# Editing a nanobody against a GAF domain-containing protein

The target is a GAF domain-containing protein from Comamonadaceae.

Target sequence, possibly a single domain: MPIPRSLEGLTATVQTDGAAAAIRYLNDGVAHRFTGLYLLENGVMRNLLLYDKAGEIRPTYLAEVPLETSFCQFVLRDGVFTTSDSALDSRLDGHPYQGVMVSYHGVPWQTSNGEIGGTLCHFDLLPLDISDTEFALLQMAAQLLPAHLPAYPAA

Starting nanobody, numbered sequentially rather than by an antibody scheme: QVQLVESGGGSVQAGGSLRLSCVASGDLSWIQTLGWFRQAPGKEREGVAALIPFFGKTYYADSVKGRFTVSLDNAKNTVYLQMNSLKPEDTALYYCAAGEIPVKGGIDEGDVKYWGQGTQVTVSA

Co-folded model of the target and the binder:
């Protein structure tokens, strides 16, 4: 029997190996190439943690993504946002990343004060679904991980 | 404001190779596409190669596929065009280009916001 993926397993991973390992733990349960945690600051999404199955290094200027050019804007507006194939998703008609960021499954995370802090998401260049179980785990991670994020400097 | 400065153009015999460089500077956080266009004498400017920096996904015009490679050196903010197996019809003024909209199936000049000044490539028979 495979070990069930759960909040307990995620929590143990964070406590033993930190938040970056937890991002990898989340990604291991889905086919998506990327799992990322983003901070909203002044209309910009700043990547705090990213796991890329391909292991590629990103330029530092790509750590900041304008809100309006990301699907994160819909997470922040509507609570969650999911698309298994953005090319076929009429809600995204006219968006510059429709058909480029093909699958996206994102949830909001909150600061300790209950304010929206940003997003936690899986995404890929390929059409992909997420199981209810893995999406629920993503939502639980969004509640757990903020307490374990590294300090980030004030602007 | 983004500034793009090309280099590496020159003259070469058919079958030869050249590597063009384009150093990008300024506020790059809005850039979603980097690429290369060319304009041969008497022709309209056409897309050659482009990439989406975040994903590393590349696109090529059919006429250059397999011969040209676009790449990005993140440490130097420099985009390259490696041109191999050059033909006389590759003779053109080559422009570095940047846009705030990601490239999708075609390499569309209408999506370009910033242009370099161009570097000449001449391929002799």
């Amino acid at each position: 029997m495979p070990i069930p993926r759960s909040l307990e397993g995620l929590t143990a991973t964070v406590q033993t190996d930190g938040a970056a390992a937890a991002i990898r733990y989340l990604n291991d349960g889905v086919a998506h190439r990327f799992t990322g945690l983003y901070l909203l600051e002044n209309g910009v999404m700043r990547n705090l943690l990213l796991y890329d199955k391909a292991g590629e290094i990103r330029p530092t200027y790509l750590a900041e993504v304008p809100l309006e050019t990301s699907f994160c804007q819909f997470v922040l507006r509507d609570g969650v946002f999911t698309t298994s194939d953005s090319a076929l998703d009429s809600r995204l008609d006219g968006h510059p990343y429709q058909g480029v960021m093909v699958s996206y499954h994102g949830v909001p995370w909150q600061t300790s004060n209950g304010e929206i802090g940003g997003t936690l998401c899986h995404f890929d260049l390929l059409p992909l679904d997420i199981s209810d179980t893995e999406f629920a785990l993503l939502q639980m991670a969004a509640q757990l991980l903020p307490a374990h994020l590294p300090a980030y400097p004030a602007a | 404001q983004v500034q793009l400065v090309e280099s590496g153009g020159g003259s070469v015999q058919a079958g030869g190779s050249l590597r063009l460089s384009c150093v990008a500077s300024g506020d790059l956080s809005w850039i979603q596409t980097l690429g290369w266009f060319r304009q041969a004498p008497g022709k309209e400017r056409e897309g050659v190669a482009a990439l989406i920096p975040f994903f590393g996904k590349t696109y090529y015009a059919d006429s250059v596929k397999g011969r040209f490679t676009v790449s990005l050196d993140n440490a130097k903010n420099t985009v390259y065009l490696q041109m191999n197996s050059l033909k006389p019809e590759d003779t053109a003024l080559y422009y570095c280009a940047a846009g705030e909209i990601p490239v999708k199936g075609g390499i569309d000049e209408g999506d370009v916001k910033y242009w370099g000044q161009g570097t000449q490539v001449t391929v002799s028979a």

All structures and outcomes here are computed predictions, and binding has not been measured.

## Trial 1: F54Y/P102I

The binder's Phe54, in CDR2, lies against target Leu62 and Phe123, and its backbone hydrogen-bonds to target Arg58. Binder Pro102, in CDR3, meets target Pro96 and Tyr97. What happens when they become tyrosine and isoleucine?

The variant ranks far worse than the start, with no reliable placement on the target. A hydroxyl may not suit Phe54's nonpolar surroundings, or CDR3 may need proline's rigidity.

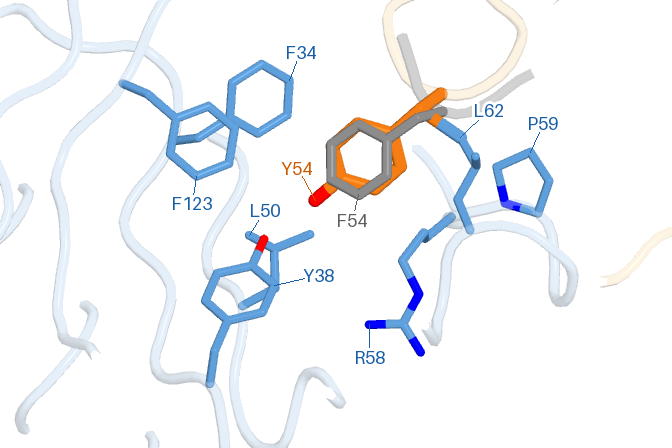
F54Y amid target Phe34, Leu62 and Phe123, with the old side chain gray, the new one orange and target residues blue. These views use one predicted model apiece and draw its polar contacts as dashes; the text counts only contacts that most of the models share.

## Trial 2: S29D

In CDR1, binder Ser29 only brushes target Tyr61 and Glu64. How does aspartate fare there?

It is predicted to weaken binding greatly, leaving the pose uncertain. Repulsion between the new carboxylate and target Glu64 is a likely cause.

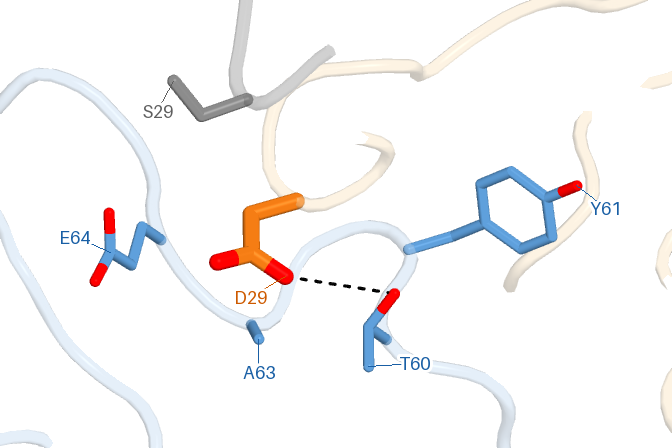
S29D near target Tyr61 and Glu64.

## Trial 3: Q32Y/I101W

Binder Gln32, in CDR1, hydrogen-bonds to target Tyr97, while binder Ile101, in CDR3, grazes target Pro96. What follows from making both aromatic?

This pair ranks far worse and yields no dependable complex. Either ring may be too bulky to fit beside this target loop.

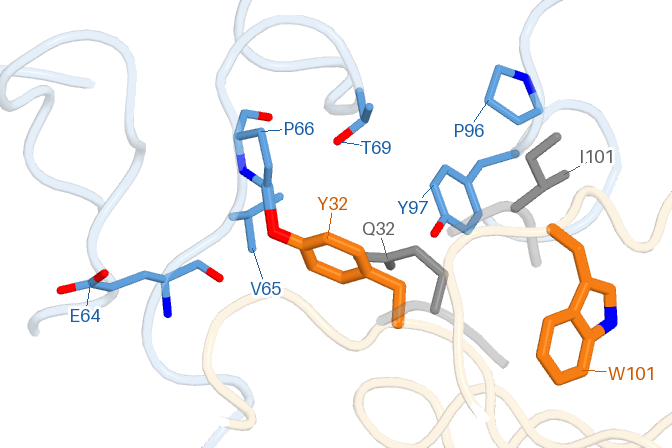
Q32Y/I101W with target Pro66, Pro96 and Tyr97.

## Trial 4: S29V/I101V

Binder Ser29 lightly touches target Tyr61 and Glu64, and binder Ile101 just reaches target Pro96. What does valine do at both positions?

The ranking is about the same, so the start remains the best design so far. Binder Val29 rests against target Glu64, and binder Val101 has no lasting contact. A small gain and loss may cancel, or neither may matter much.

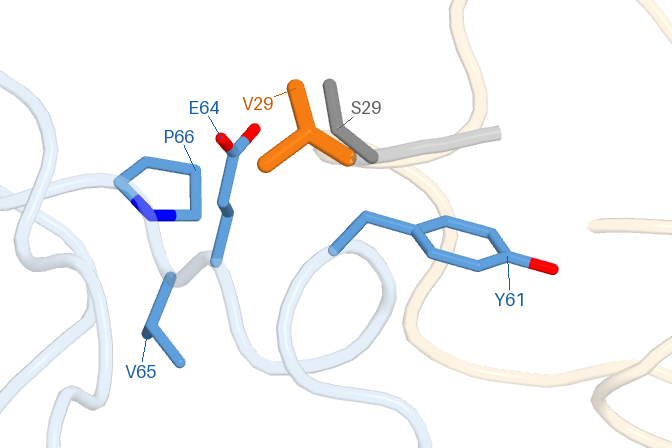
S29V beside target Tyr61, Glu64 and Val65.

## Trial 5: W30G

The binder's Trp30, in CDR1, leans on target Pro66. What is the effect of removing its side chain?

The replacement is predicted to strengthen binding and is carried forward. Binder Gly30 makes no steady contact, but binder Phe54 gains packing against target Arg58. Glycine's flexibility, or the lost bulk, may let the neighboring loops settle more favorably.

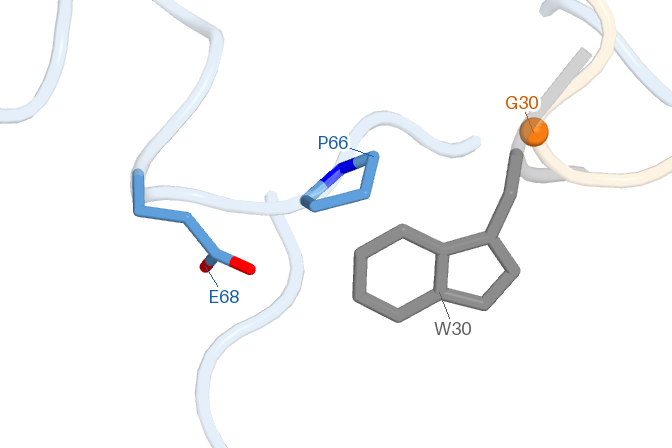
W30G near target Pro66 and Glu68.

## Trial 6: F55E/P102K

Binder Phe55, in CDR2, nestles among target Phe34, Val100, Met101, Phe123 and Leu125, with a backbone hydrogen bond to target Arg33. Binder Pro102 contacts target Pro96 and Tyr97. How do glutamate and lysine compare?

They rank far worse than the best design so far, and no trustworthy pose emerges. Burying charge against these largely nonpolar patches is probably costly, though either replacement could be responsible.

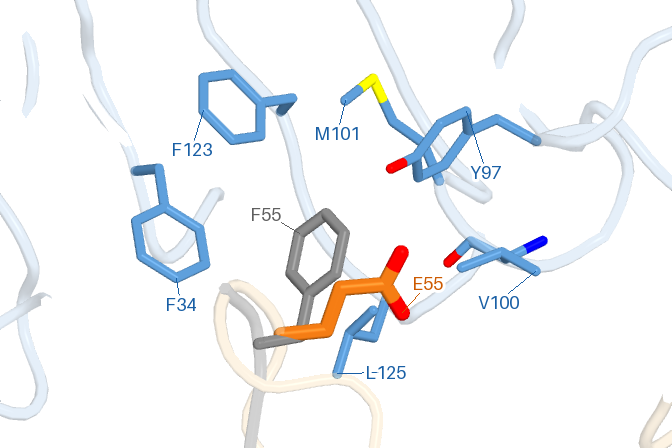
F55E laid onto the earlier design's pose, among target Phe34, Phe123 and Leu125.

## Trial 7: I52A/V103A

Target Val100 is contacted by binder Ile52 in CDR2 and, faintly, by binder Val103 in CDR3. What if both binder residues shrink to alanine?

Predicted binding weakens sharply, and the nanobody's placement becomes unclear. The smaller side chains may remove nonpolar support for the interface or for the binder's own loops.

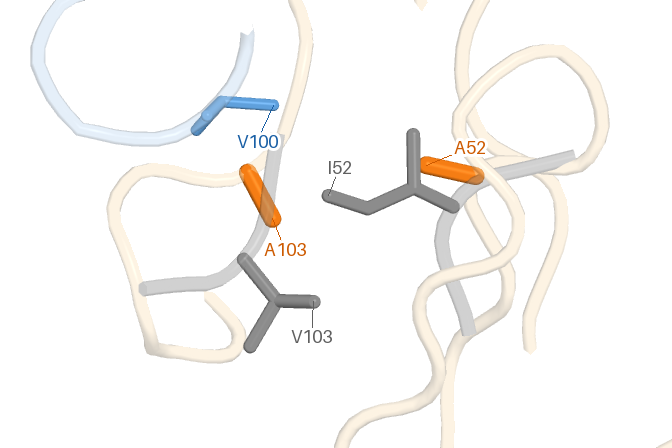
I52A/V103A around target Val100.

## Trial 8: I31V

Binder Ile31, in CDR1, makes marginal contact with target Leu62. How does valine, one carbon smaller, perform?

Predicted binding is essentially unchanged, and isoleucine stays. Binder Val31 skims target Tyr61 and Leu62, suggesting that the missing carbon contributes little.

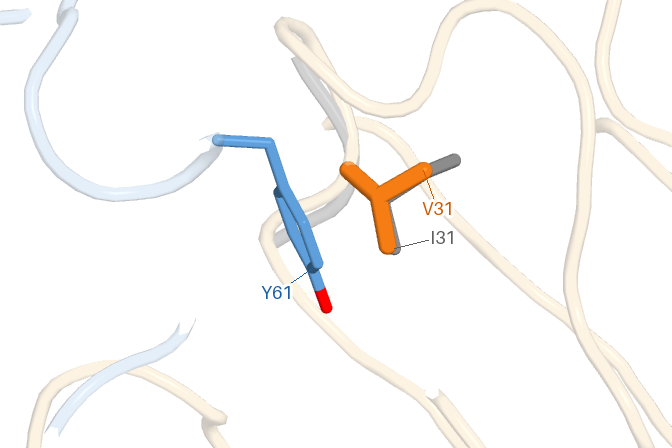
I31V next to target Tyr61.

## Trial 9: L28I/K104P

Binder Leu28, in CDR1, rests on target Tyr61. Binder Lys104, in CDR3, hydrogen-bonds to the backbone of target His95, Pro96 and Gln98 and lies against target Pro96 and Val100. What do isoleucine and proline do in their places?

The design ranks far worse, without a credible pose. Proline cannot donate those hydrogen bonds and may distort CDR3, while isoleucine's branching may fit poorly against target Tyr61. The trial cannot separate these effects.

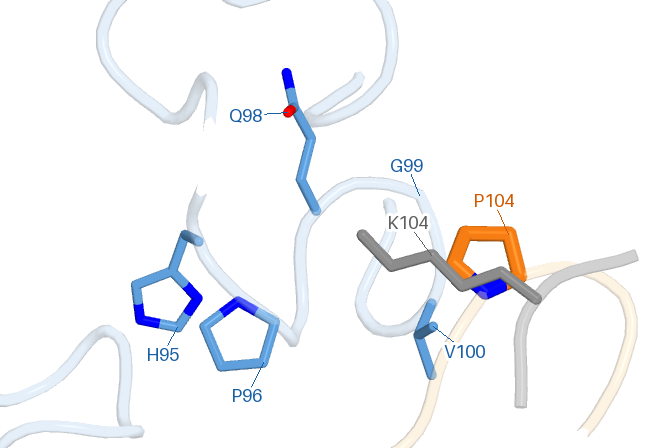
K104P by target His95, Pro96, Gln98 and Val100.

## Trial 10: K57F/V103Y

Binder Lys57, in CDR2, lies along target Leu125, and binder Val103 just reaches target Val100. What comes of placing aromatic rings at both?

A large weakening of binding is predicted, with no well-defined complex. One or both rings may crowd this part of the interface.

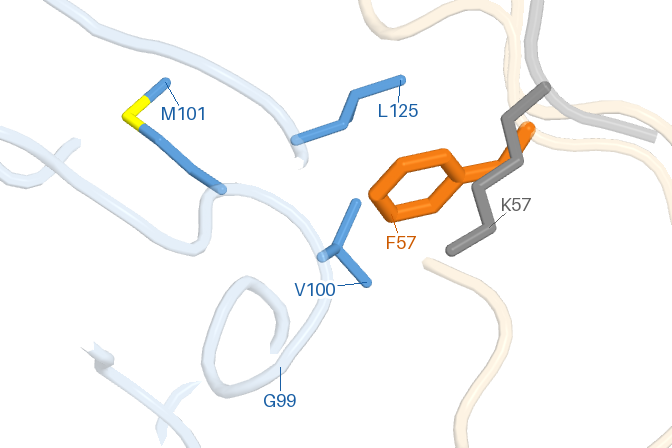
K57F overlaid on the earlier design's pose, near target Val100 and Leu125.

## Trial 11: Q32A/I52L

Binder Gln32 hydrogen-bonds to target Tyr97, and binder Ile52 presses against target Val100. Where do alanine and leucine leave the ranking?

The pair ranks better, and both are kept. Binder Ala32 and Leu52 only graze those same partners. Binder Phe55 loses its packing with target Val100, and binder Lys104 loses its bond to target His95 and its packing with target Pro96. These contact losses do not explain the improvement.

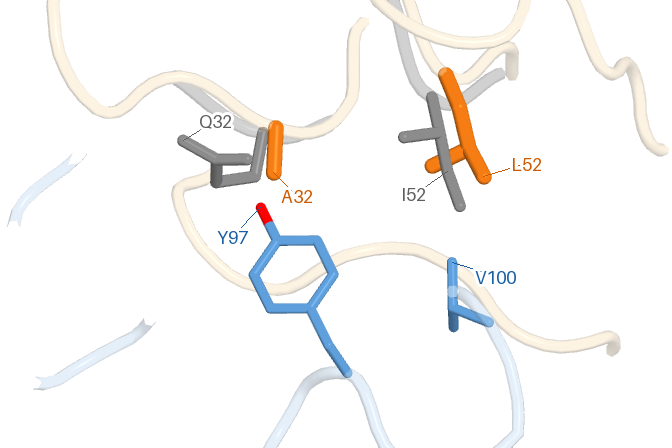
Q32A/I52L with target Tyr97 and Val100.

## Trial 12: G99F/V103P

In the binder's CDR3, Gly99 has no stable target contact and Val103 lightly touches target Val100. What happens with phenylalanine and proline, respectively?

Together they are predicted to strengthen binding and join the best design so far. Neither holds a target contact. However, binder Ile101 now sits against target Pro96, and binder Lys104 regains its bond to the backbone of target His95 while losing its packing with target Val100. The replacements may act indirectly by stiffening or reshaping CDR3.

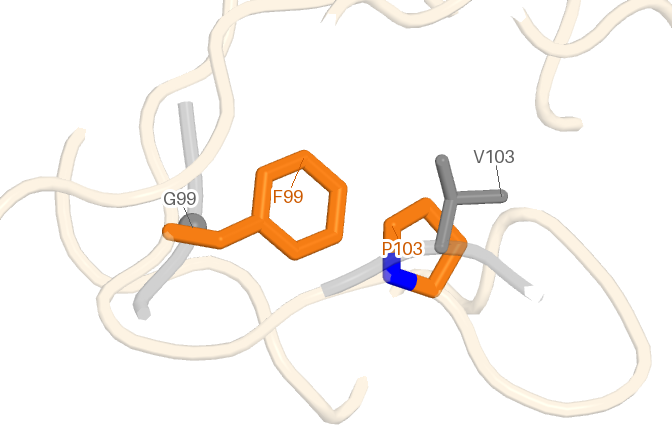
G99F/V103P, with no target residue close enough to be drawn.

## Trial 13: S29L/K104S

Binder Ser29 still brushes target Tyr61 and Glu64. In the best design so far, binder Lys104 bonds to the backbone of target His95 and contacts target Pro96. How do leucine at 29 and serine at 104 fare?

The variant ranks better, and both replacements carry forward. Binder Leu29 packs against target Val44, Glu64 and Val65, whereas binder Ser104 has no persistent contact. Binder Ile31 gains a backbone hydrogen bond to target Tyr61, and binder Pro53 and Leu72 settle against target Pro59. Binder Pro53 and Phe54 lose their packing with target Leu62 and Leu50, respectively.

Leucine's reach to the nonpolar strand residues plausibly helps, although its effect is not isolated. Lysine's contacts appear dispensable here, so their loss alone may not explain trial 9.

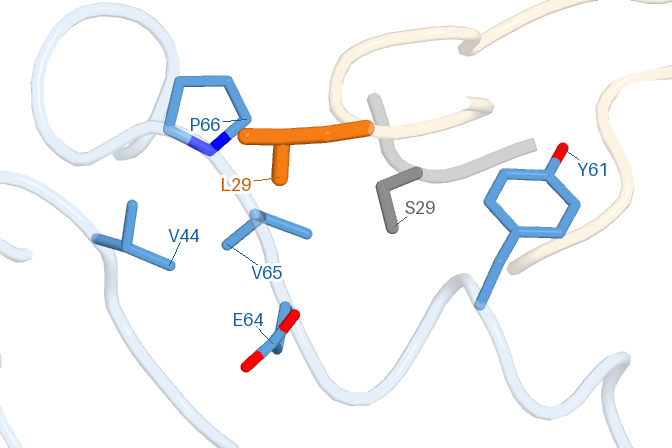
S29L beside target Val44, Glu64 and Val65.

## Trial 14: P102N

Binder Pro102 now sits against target Pro96, Tyr97 and Val100. What does asparagine change?

Binding is predicted to be much weaker, and the pose is no longer reliable. A flexible, polar residue probably cannot match proline's fit against these rings, which is consistent with trials 1 and 6.

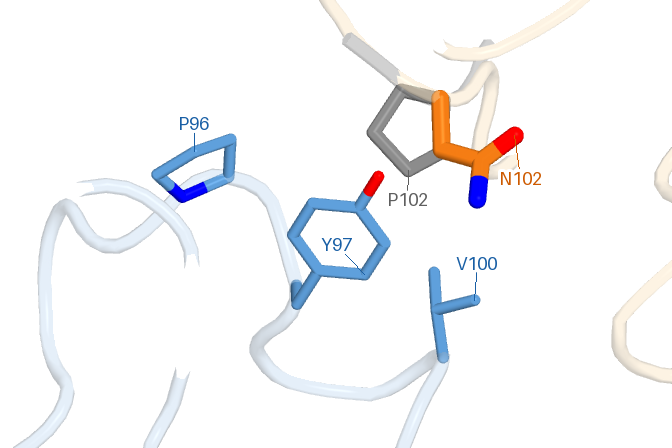
P102N laid onto the earlier design's pose, with target Pro96, Tyr97 and Val100.

## Trial 15: L28W/F55T

Binder Leu28 contacts target Tyr61. Binder Phe55 lies against target Phe34, Phe123 and Leu125, its backbone bonded to target Arg33. What if the first grows to tryptophan and the second shrinks to threonine?

The result ranks far worse, with no convincing placement. Threonine likely leaves the hydrophobic patch underfilled, though tryptophan could also clash.

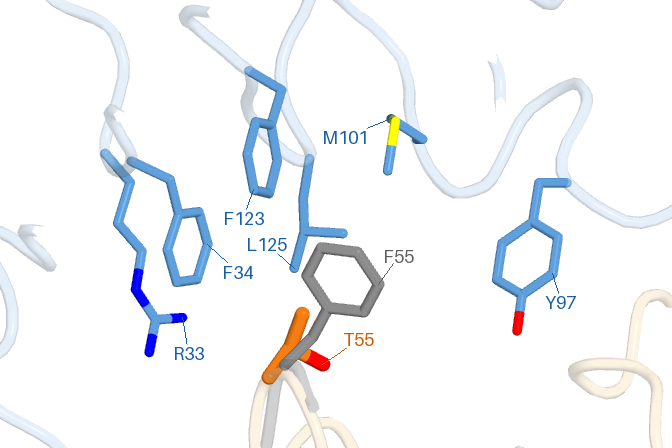
F55T overlaid on the earlier design's pose, near target Arg33, Phe34, Phe123 and Leu125.

## Trial 16: A32F

Binder Ala32 scarcely reaches target Tyr97. How does phenylalanine do here?

It ranks far worse and leaves the complex poorly defined. Together with the tyrosine in trial 3, this suggests that the position lacks room for a ring.

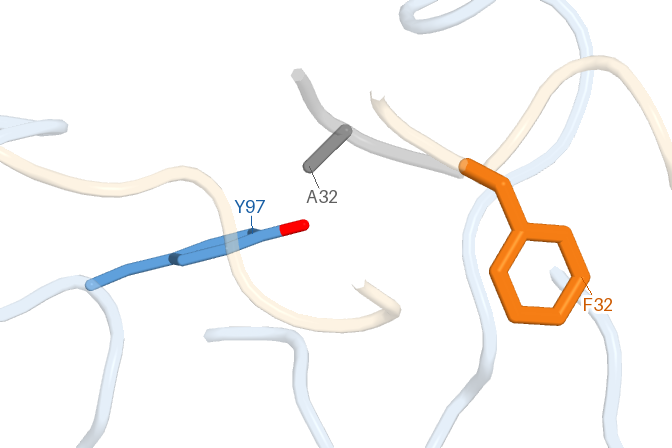
A32F next to target Tyr97.

## The final design

The overall best design carries S29L/W30G/Q32A/I52L/G99F/V103P/K104S. It ranks far better than the start, and its interface is predicted with confidence.

Final sequence: QVQLVESGGGSVQAGGSLRLSCVASGDLLGIATLGWFRQAPGKEREGVAALLPFFGKTYYADSVKGRFTVSLDNAKNTVYLQMNSLKPEDTALYYCAAFEIPPSGGIDEGDVKYWGQGTQVTVSA

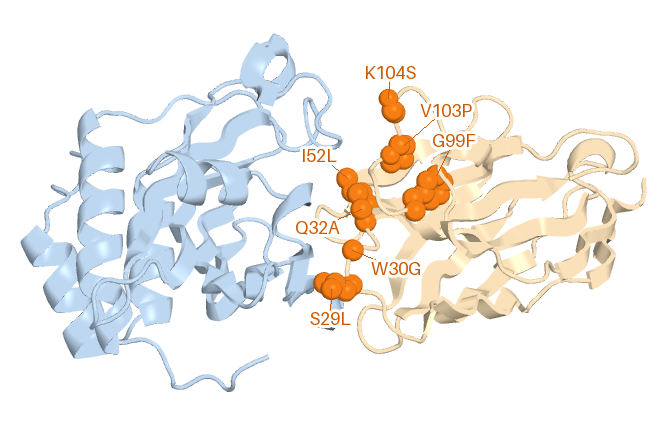
The whole final complex, with the target pale blue, the binder pale orange and side chains that differ from the start as orange spheres.

## What this target wants from a binder

The predictions favor a hydrophobic center, with binder Phe54 and Phe55 against target Phe34 and Phe123 and their backbones bonded to target Arg58 and Arg33. In CDR1 they favor leucine at 28 against target Tyr61, leucine at 29 against target Val44, Glu64 and Val65, and small residues at 30 and 32. In CDR3 they favor proline at 102 against target Pro96, Tyr97 and Val100, with binder Ile101 alongside. The binder's framework residues Leu72 and Asn74 add packing around target Pro59.

The predictions disfavor aspartate at binder position 29, an aromatic ring at 32 and the loss of proline at 102. Replacing binder Phe54 or Phe55 also looks risky, although that evidence comes only from paired edits. Several better-ranked designs give up direct contacts, which suggests that loop shape deserves attention alongside the contacts of each side chain.